Designing a nanobody against a Knr4/Smi1-like protein

How does a binder grip a surface that is part charged helix and part irregular loop? This site on a Knr4/Smi1-like domain-containing protein from an unclassified Chryseobacterium sets acidic side chains beside hydrophobic ones and exposed backbone. Covering the greasy parts is favorable, but any polar group buried along the way needs a partner to replace its water.

Target sequence: MKKVIFINKGLNNEDIKAVKCVDDKYMLLSYFVGQFRFLDDIQEVIDDLENVKNGLQTWGDIIYPLGNNWDIGYGNGSLDVENNVAYFLTGNKYNKSFKIPIQEFIDIMKDWKVFMT

Starting nanobody sequence: QVQLQESGGGLVMTGGSLRLSCAVSGRVYTVPIMAWFRQAPGKEREFVSGMRLQPRETYSADSVKDRFTISRDKTKNTVYLQMNSLKPEDTAVYYCAALLKNYPRPTFSESQVDYWGQGTQVTVSS

Co-folded model of the target and the binder:
Amino acid sequence: MKKVIFINKGLNNEDIKAVKCVDDKYMLLSYFVGQFRFLDDIQEVIDDLENVKNGLQTWGDIIYPLGNNWDIGYGNGSLDVENNVAYFLTGNKYNKSFKIPIQEFIDIMKDWKVFMT
Amino acid sequence: QVQLQESGGGLVMTGGSLRLSCAVSGRVYTVPIMAWFRQAPGKEREFVSGMRLQPRETYSADSVKDRFTISRDKTKNTVYLQMNSLKPEDTAVYYCAALLKNYPRPTFSESQVDYWGQGTQVTVSS
């Protein structure tokens, strides 16, 4: 079962593409994925995750450059990657922390890129 | 600690273009919002253009929004200000600024700025 789905939100064919979680426990995943509105930004996330998965970079290397603020929703949570697992860590009482394999996360980002194309 | 170093200023004729650069060093991953300000002689320092780096959002003062574009290059930890159609009233010292709080709606008052660069002079002649 998928953890997120991609939807068009609009009344009059006005396409507002969004990410919706299938279960509220995955809210941070939907927030993270859906914040990337530009194809080159989506591709950059994919490339960064692939490099970490393949041992070419550490997660520290990924968050070092200017503008890699992996804060989710202005304090709702954060993303940490360790041992090829993506940890979505809550910053408040309303969201749940959870983890997914890095390959599943990569696949979700690739599917989002296709949907946003 | 974050350090900011501007470059790219100089003398240019009215109608010309310049690109300013701001190299960011230190704890660069802590910076969610970057901005450019300017100060003309005898005037208060004023906001010019800013950007939230993630998600990508840009902001511009009305006087420059059709002529100046802020951008970034993550591989070089550098923020740019592309200035086109320059006018004599654009003459000023231009400052790079870093905001360490991820304000949902930044106002770009000087009180929101945590670090300033040293400034670079831009002179637009007739």
């Amino acid at each position: 079962m998928k953890k997120v789905i991609f939807i068009n939100k609009g009344l009059n064919n006005e396409d507002i593409k969004a990410v919706k979680c299938v279960d509220d426990k995955y809210m941070l995943l939907s927030y993270f994925v859906g914040q990337f509105r530009f194809l080159d930004d989506i591709q950059e996330v994919i490339d960064d995750l692939e490099n970490v998965k393949n041992g070419l970079q550490t997660w520290g290397d990924i968050i070092y450059p200017l503008g890699n603020n992996w804060d989710i929703g202005y304090g709702n949570g954060s993303l940490d990657v360790e041992n090829n697992v993506a940890y979505f860590l809550t910053g408040n009482k309303y969201n749940k922390s959870f983890k997914i394999p890095i390959q599943e996360f990569i696949d979700i980002m690739k599917d989002w890129k296709v949907f946003m194309t | 600690q974050v350090q900011l170093q501007e470059s790219g200023g100089g003398l240019v004729m009215t109608g010309g273009s310049l690109r300013l650069s701001c190299a960011v060093s230190g704890r660069v991953y802590t910076v969610p919002i970057m901005a450019w300000f300017r100060q003309a002689p005898g005037k208060e320092r004023e906001f010019v253009s800013g950007m939230r780096l993630q998600p990508r959002e840009t902001y511009s003062a009305d006087s420059v929004k059709d002529r100046f574009t802020i951008s970034r290059d993550k591989t070089k930890n550098t923020v740019y200000l592309q200035m086109n159609s320059l006018k004599p009233e654009d003459t000023a010292v231009y400052y790079c600024a870093a905001l360490l709080k991820n304000y949902p709606r930044p106002t770009f008052s000087e009180s929101q700025v945590d670090y300033w660069g040293q400034g670079t002079q831009v002179t637009v002649s007739s």

Numbering is sequential along each chain and follows no antibody scheme. All structures and binding changes here are computed predictions, with nothing measured in the lab.

The first design changes the binder's Asn102 to Met in CDR3, where the asparagine rests against the target's Tyr74. After this substitution, the binder is predicted to hold on far more loosely than the starting design, which remains the current lead. The variant cannot be placed reliably on the target, so there are no contacts to explain the loss.

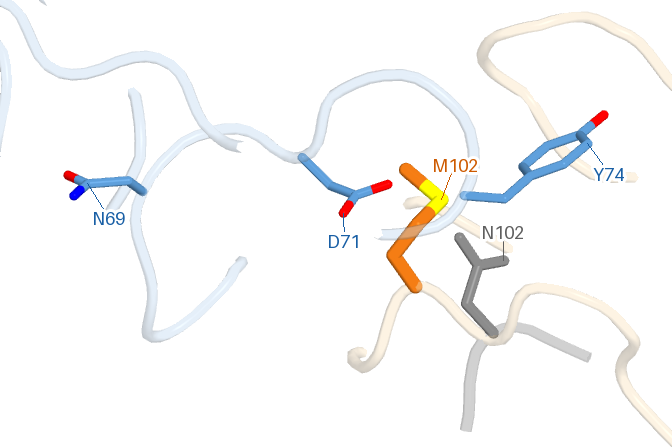
Asn102 to Met, with the old side chain in gray, the new one in orange, and the target's Asn69, Asp71 and Tyr74 in blue. These views use one predicted model apiece and draw its polar contacts as dashes; some don't hold up in repeat predictions, and the text doesn't count them.

Nearby in CDR3, Pro104 to Glu replaces a residue with no consistent target contact. Predicted binding improves, and this design becomes the current lead. Glu104 lies against the target's Tyr74, while the binder's Val28 leaves target Tyr64. The added contact may help, as may freeing the loop from proline's constraint.

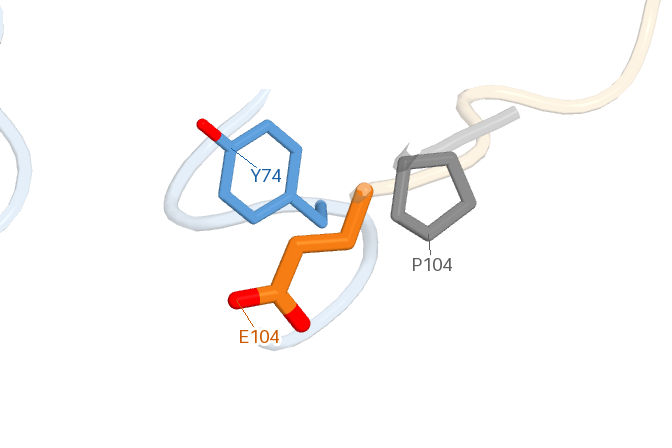
Pro104 to Glu, beside the target's Tyr74.

The next design combines Thr30 to Ser in CDR1 with Gln54 to Met in CDR2. Thr30 has no stable partner, while Gln54 touches the target's Phe36 and Asn68. With both in place, the binder is expected to outperform the current lead, and both are kept.

Ser30 hydrogen-bonds to the backbone of target Ile63 and meets Tyr64. Met54 lies along the target's Phe36, Asp41 and Glu44, with a backbone hydrogen bond to Asn68. Among other shifts, the binder's Val31 pairs backbone to backbone with target Pro65. Closer pairing of the loops and methionine's flexible, nonpolar chain could both contribute, but neither substitution can be credited alone.

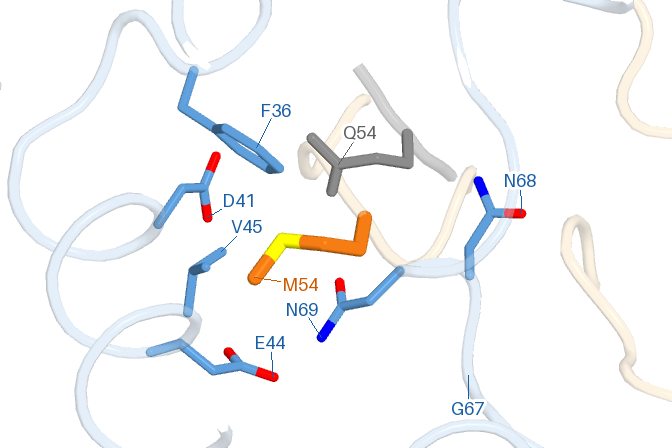
Gln54 to Met, near the target's Phe36, Asp41, Glu44 and Asn68.

Back in CDR3, Asn102 to Phe replaces an amide that now hydrogen-bonds to the target's Asp71 as well as touching Tyr74. The predicted effect is much weaker binding, so Asn102 stays. The ring contacts target Trp70 and Asp71 but offers no hydrogen bond, and the binder's Arg56 loses its salt bridge to target Glu44. Taken with methionine, this suggests that the position suits a small polar residue.

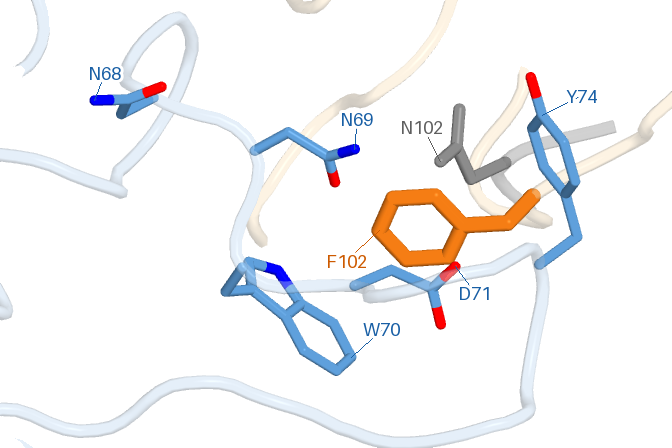
Asn102 to Phe, with the target's Trp70, Asp71 and Tyr74.

In CDR1, Tyr29 to Glu alters a residue that only grazes the target's Tyr64 and Pro65. The computed outcome is a gain in binding, and the substitution is carried forward. Glu29 is just as peripheral, but the binder's Arg27 gains a salt bridge to target Asp61. The benefit may be indirect, through the positioning of that arginine.

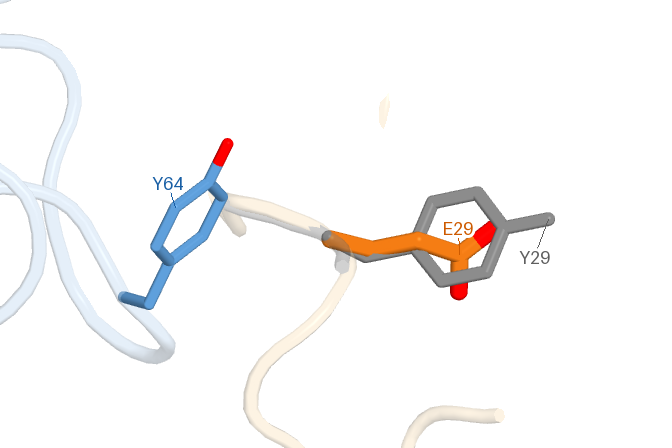
Tyr29 to Glu, near the target's Tyr64.

Ser30 to Leu changes a CDR1 residue that by now hydrogen-bonds to the target's Trp70 and the backbone of Ile63 and Gly67, nestling against Tyr64 and Trp70. Relative to the current lead, this design is predicted to bind far worse, and it is dropped. Leu30 finds no lasting contact, and the binder loses both the Arg27 salt bridge and Val31's bond to target Pro65. Leucine is probably too bulky to let the loop settle.

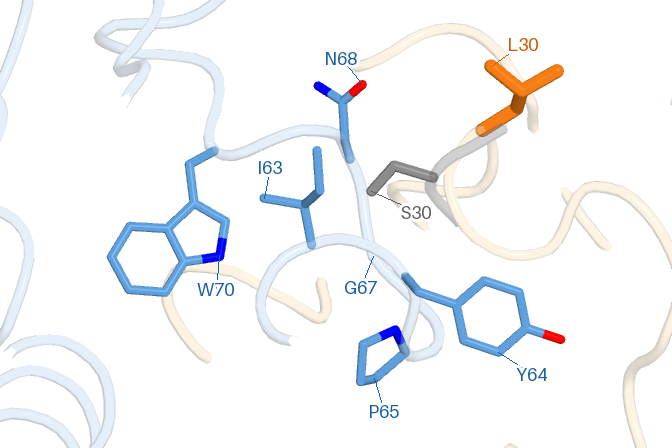
Ser30 to Leu, with the target's Ile63, Tyr64, Gly67 and Trp70.

Val28 to Ser, also in CDR1, replaces a side chain that only brushes the target's Tyr64. The modelled binder holds on more tightly and becomes the current lead. Ser28 itself makes little contact, but neighboring Arg27 now reaches the target's Tyr64 and Gly60 backbone, and Ser30 bonds to the backbone of target Asn69. A small polar residue may let the loop sit better.

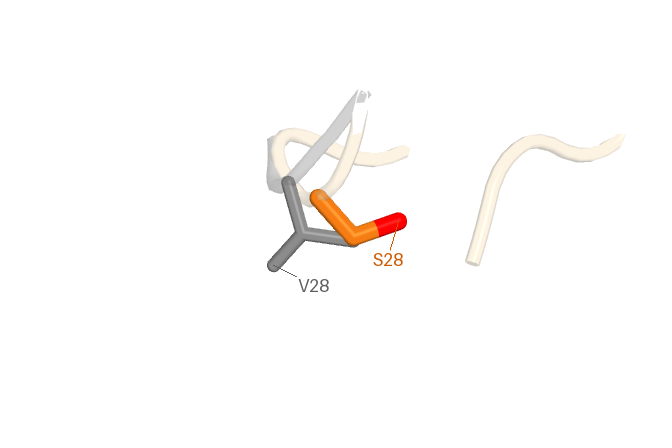
Val28 to Ser, with no target residue close enough to be drawn.

At the end of CDR1, Met34 to Ile changes a residue that leans on the target's Leu66. Predicted binding holds steady, and the current lead is unchanged. Ile34 scarcely reaches Leu66, but the binder's Val31 now touches it, which may compensate.

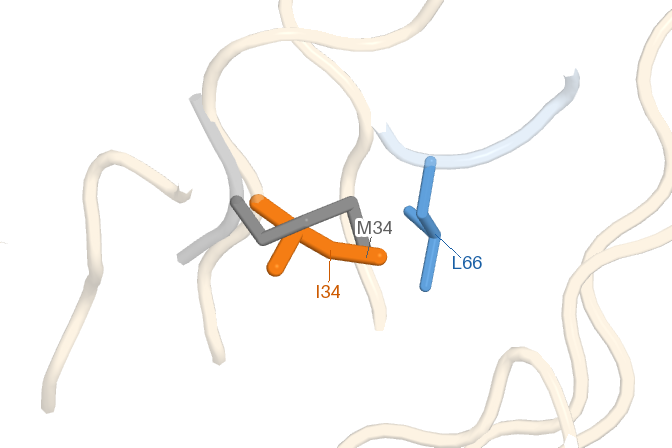
Met34 to Ile, beside the target's Leu66.

Glu29 to Lys reverses a binder charge at the fringe of the target's Tyr64 and Pro65. With lysine in place, the design is expected to underperform the current lead and is set aside. Lys29 remains marginal, but the binder's Arg27 loses its contacts with target Gly60, Asp61 and Tyr64. A nearby positive charge may unsettle an arginine that glutamate helps to orient.

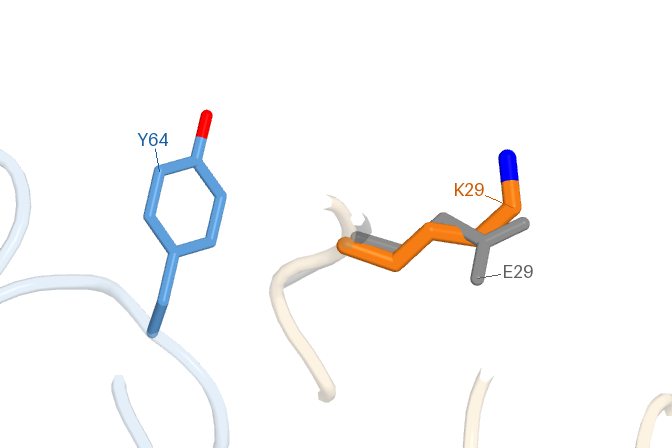
Glu29 to Lys, near the target's Tyr64.

Glu29 to Phe puts an aromatic ring at the same lightly touching position. The likely effect, as modelled, is weaker binding, so Glu29 stays. Phe29 only skims the target's Tyr64 and Pro65, and the binder's Arg27 comes away from Tyr64. Glutamate's advantage over tyrosine, lysine and phenylalanine fits an indirect role for its negative charge.

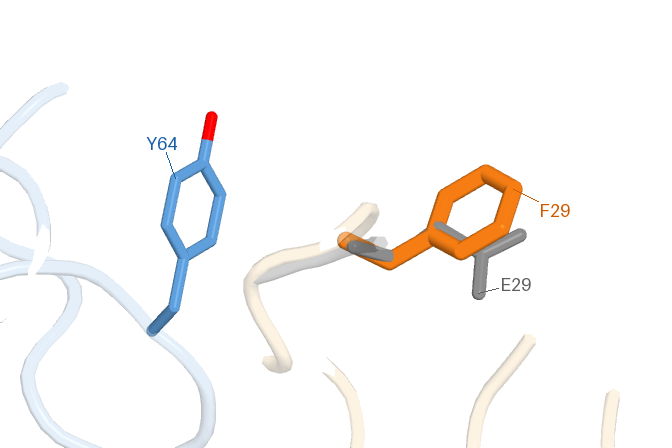
Glu29 to Phe, near the target's Tyr64.

Another CDR1 design pairs Ser30 to Gln with Val31 to Met. Ser30 bonds to the target backbone at Ile63 and Asn69, and Val31 does so at Pro65 and Gly67. The predicted outcome is a large loss of binding, and neither substitution is kept. Gln30 touches target Tyr64 without either of serine's bonds, while Met31 lies against Pro65 and Leu66 and retains only the Pro65 bond. Crowding at position 30 would fit the leucine result, although methionine may share the blame.

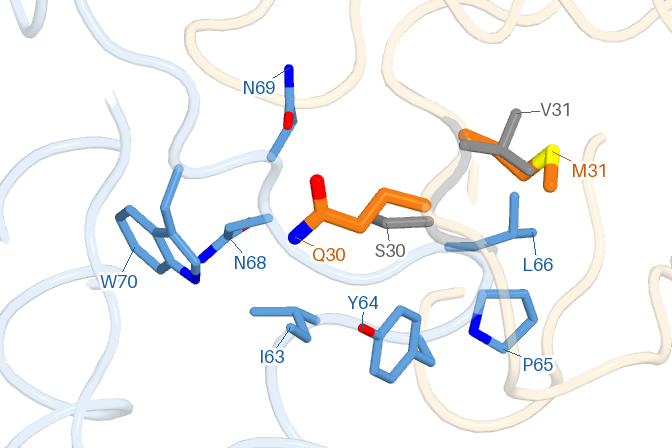
Ser30 to Gln and Val31 to Met, with the target's Ile63, Tyr64, Pro65, Leu66 and Asn69.

In CDR3, Tyr103 to Ser removes a ring that hardly meets the target's Tyr74. This design is predicted to bind about the same as the current lead, which stays. Ser103 is similarly aloof, suggesting that the ring contributes little to the interface.

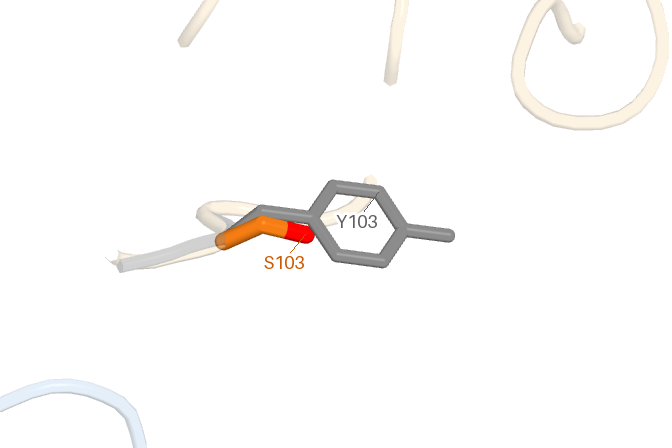
Tyr103 to Ser, with no target residue near enough to be shown.

In CDR2, Pro55 to Glu replaces a residue seated against the target's Gln35 and Phe36. The binder is predicted to hold on far more loosely, and the substitution is discarded. No reliable bound arrangement emerges, so explanations are tentative: the loop may need proline's rigidity, and the acidic helix nearby may repel glutamate.

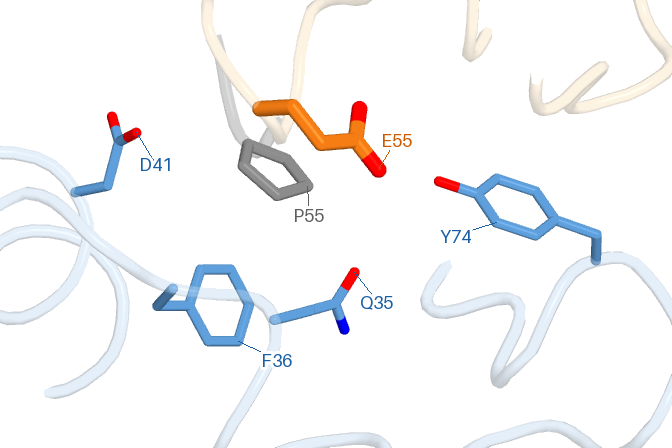
Pro55 to Glu, laid onto the earlier design's pose, with the target's Gln35, Phe36, Asp41 and Tyr74.

Pro55 to Ala takes the same ring away from target Gln35 and Phe36 without adding charge. Computed binding weakens sharply, so proline stays. Ala55 makes only glancing contact with the target's Gln35, Phe38 and Asp41, and contacts shift as far away as CDR1. Charge cannot explain both losses, which points to proline's shape or stiffness.

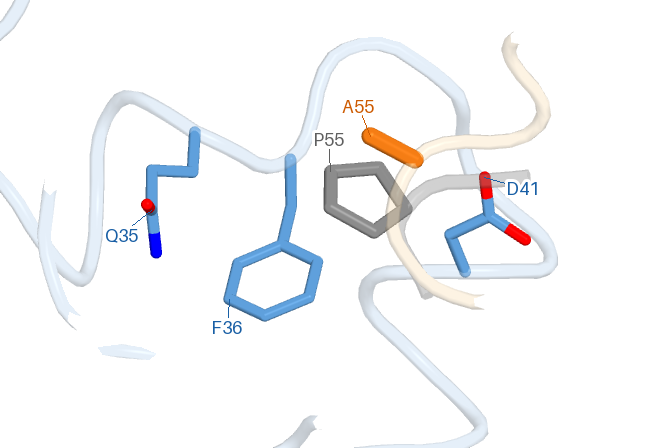
Pro55 to Ala, with the target's Gln35, Phe36 and Asp41.

Leu53 to Arg changes a CDR2 side chain that covers the target's Leu66 and Gly67. With arginine in place, the binder is expected to fall far short of the current lead, and leucine is retained. Arg53 forms salt bridges with target Asp41 and Glu44 and touches Asn68, but it abandons leucine's contacts, while the binder's Met54 and Arg56 each lose an interaction with Asp41. The new salt bridges apparently cannot repay the lost nonpolar contact and disturbed neighbors.

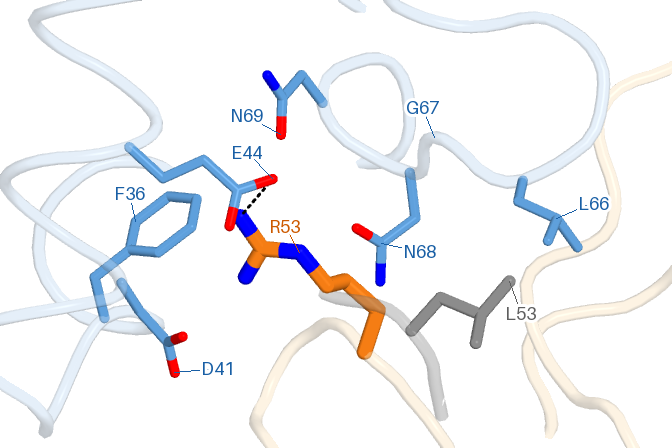
Leu53 to Arg, with the target's Asp41, Glu44, Leu66, Gly67 and Asn68.

In CDR1, Ser30 to Pro replaces the residue that bonds to the target backbone at Ile63 and Asn69. Predicted binding is about the same, so the current lead stands. Pro30 gives up those bonds but fits against the target's Tyr64 and Trp70. Since leucine and the glutamine-containing design fare badly, compactness probably matters more here than hydrogen bonding.

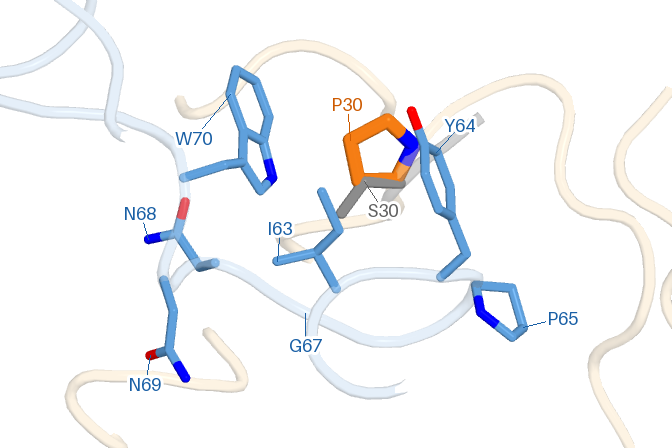
Ser30 to Pro, with the target's Ile63, Tyr64, Asn69 and Trp70.

The best design overall carries Val28 to Ser, Tyr29 to Glu, Thr30 to Ser, Gln54 to Met and Pro104 to Glu. It is predicted to bind far better than the starting nanobody, with a confidently modelled interface.

Final sequence: QVQLQESGGGLVMTGGSLRLSCAVSGRSESVPIMAWFRQAPGKEREFVSGMRLMPRETYSADSVKDRFTISRDKTKNTVYLQMNSLKPEDTAVYYCAALLKNYERPTFSESQVDYWGQGTQVTVSS

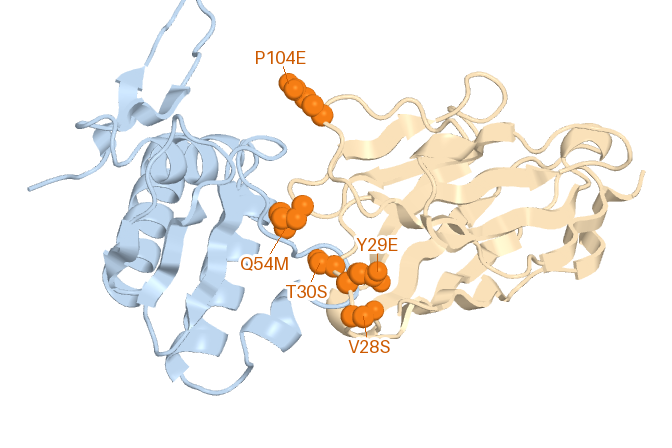
The final complex, with the target in pale blue, the binder in pale orange, and side chains that differ from the start as orange spheres.

The predictions favor a binder whose CDR1 lies closely along the target from Gly60 to Asn69. That means a compact serine or proline at 30, backbone pairing at 31, and Arg27 reaching target Asp61, apparently helped by Ser28 and Glu29. The target's Leu66 is best surrounded by nonpolar side chains, here the binder's Val24, Met34, Leu53 and Val79.

In CDR2, the favored design covers target Phe36 with Met54 and a rigid Pro55. The binder's Arg56 and framework residues Arg72 and Lys74 supply positive charge to the helix bearing Asp41, Glu44 and Asp48. In CDR3, small, polar Asn102 bonds to target Asp71 and joins Glu104 against Tyr74. Isoleucine at 34 and serine at 103 are tolerated. The predictions argue against bulk at 30, lysine or aromatics at 29, large hydrophobic residues at 102, replacing Pro55, and trading Leu53 for arginine, even when that adds salt bridges.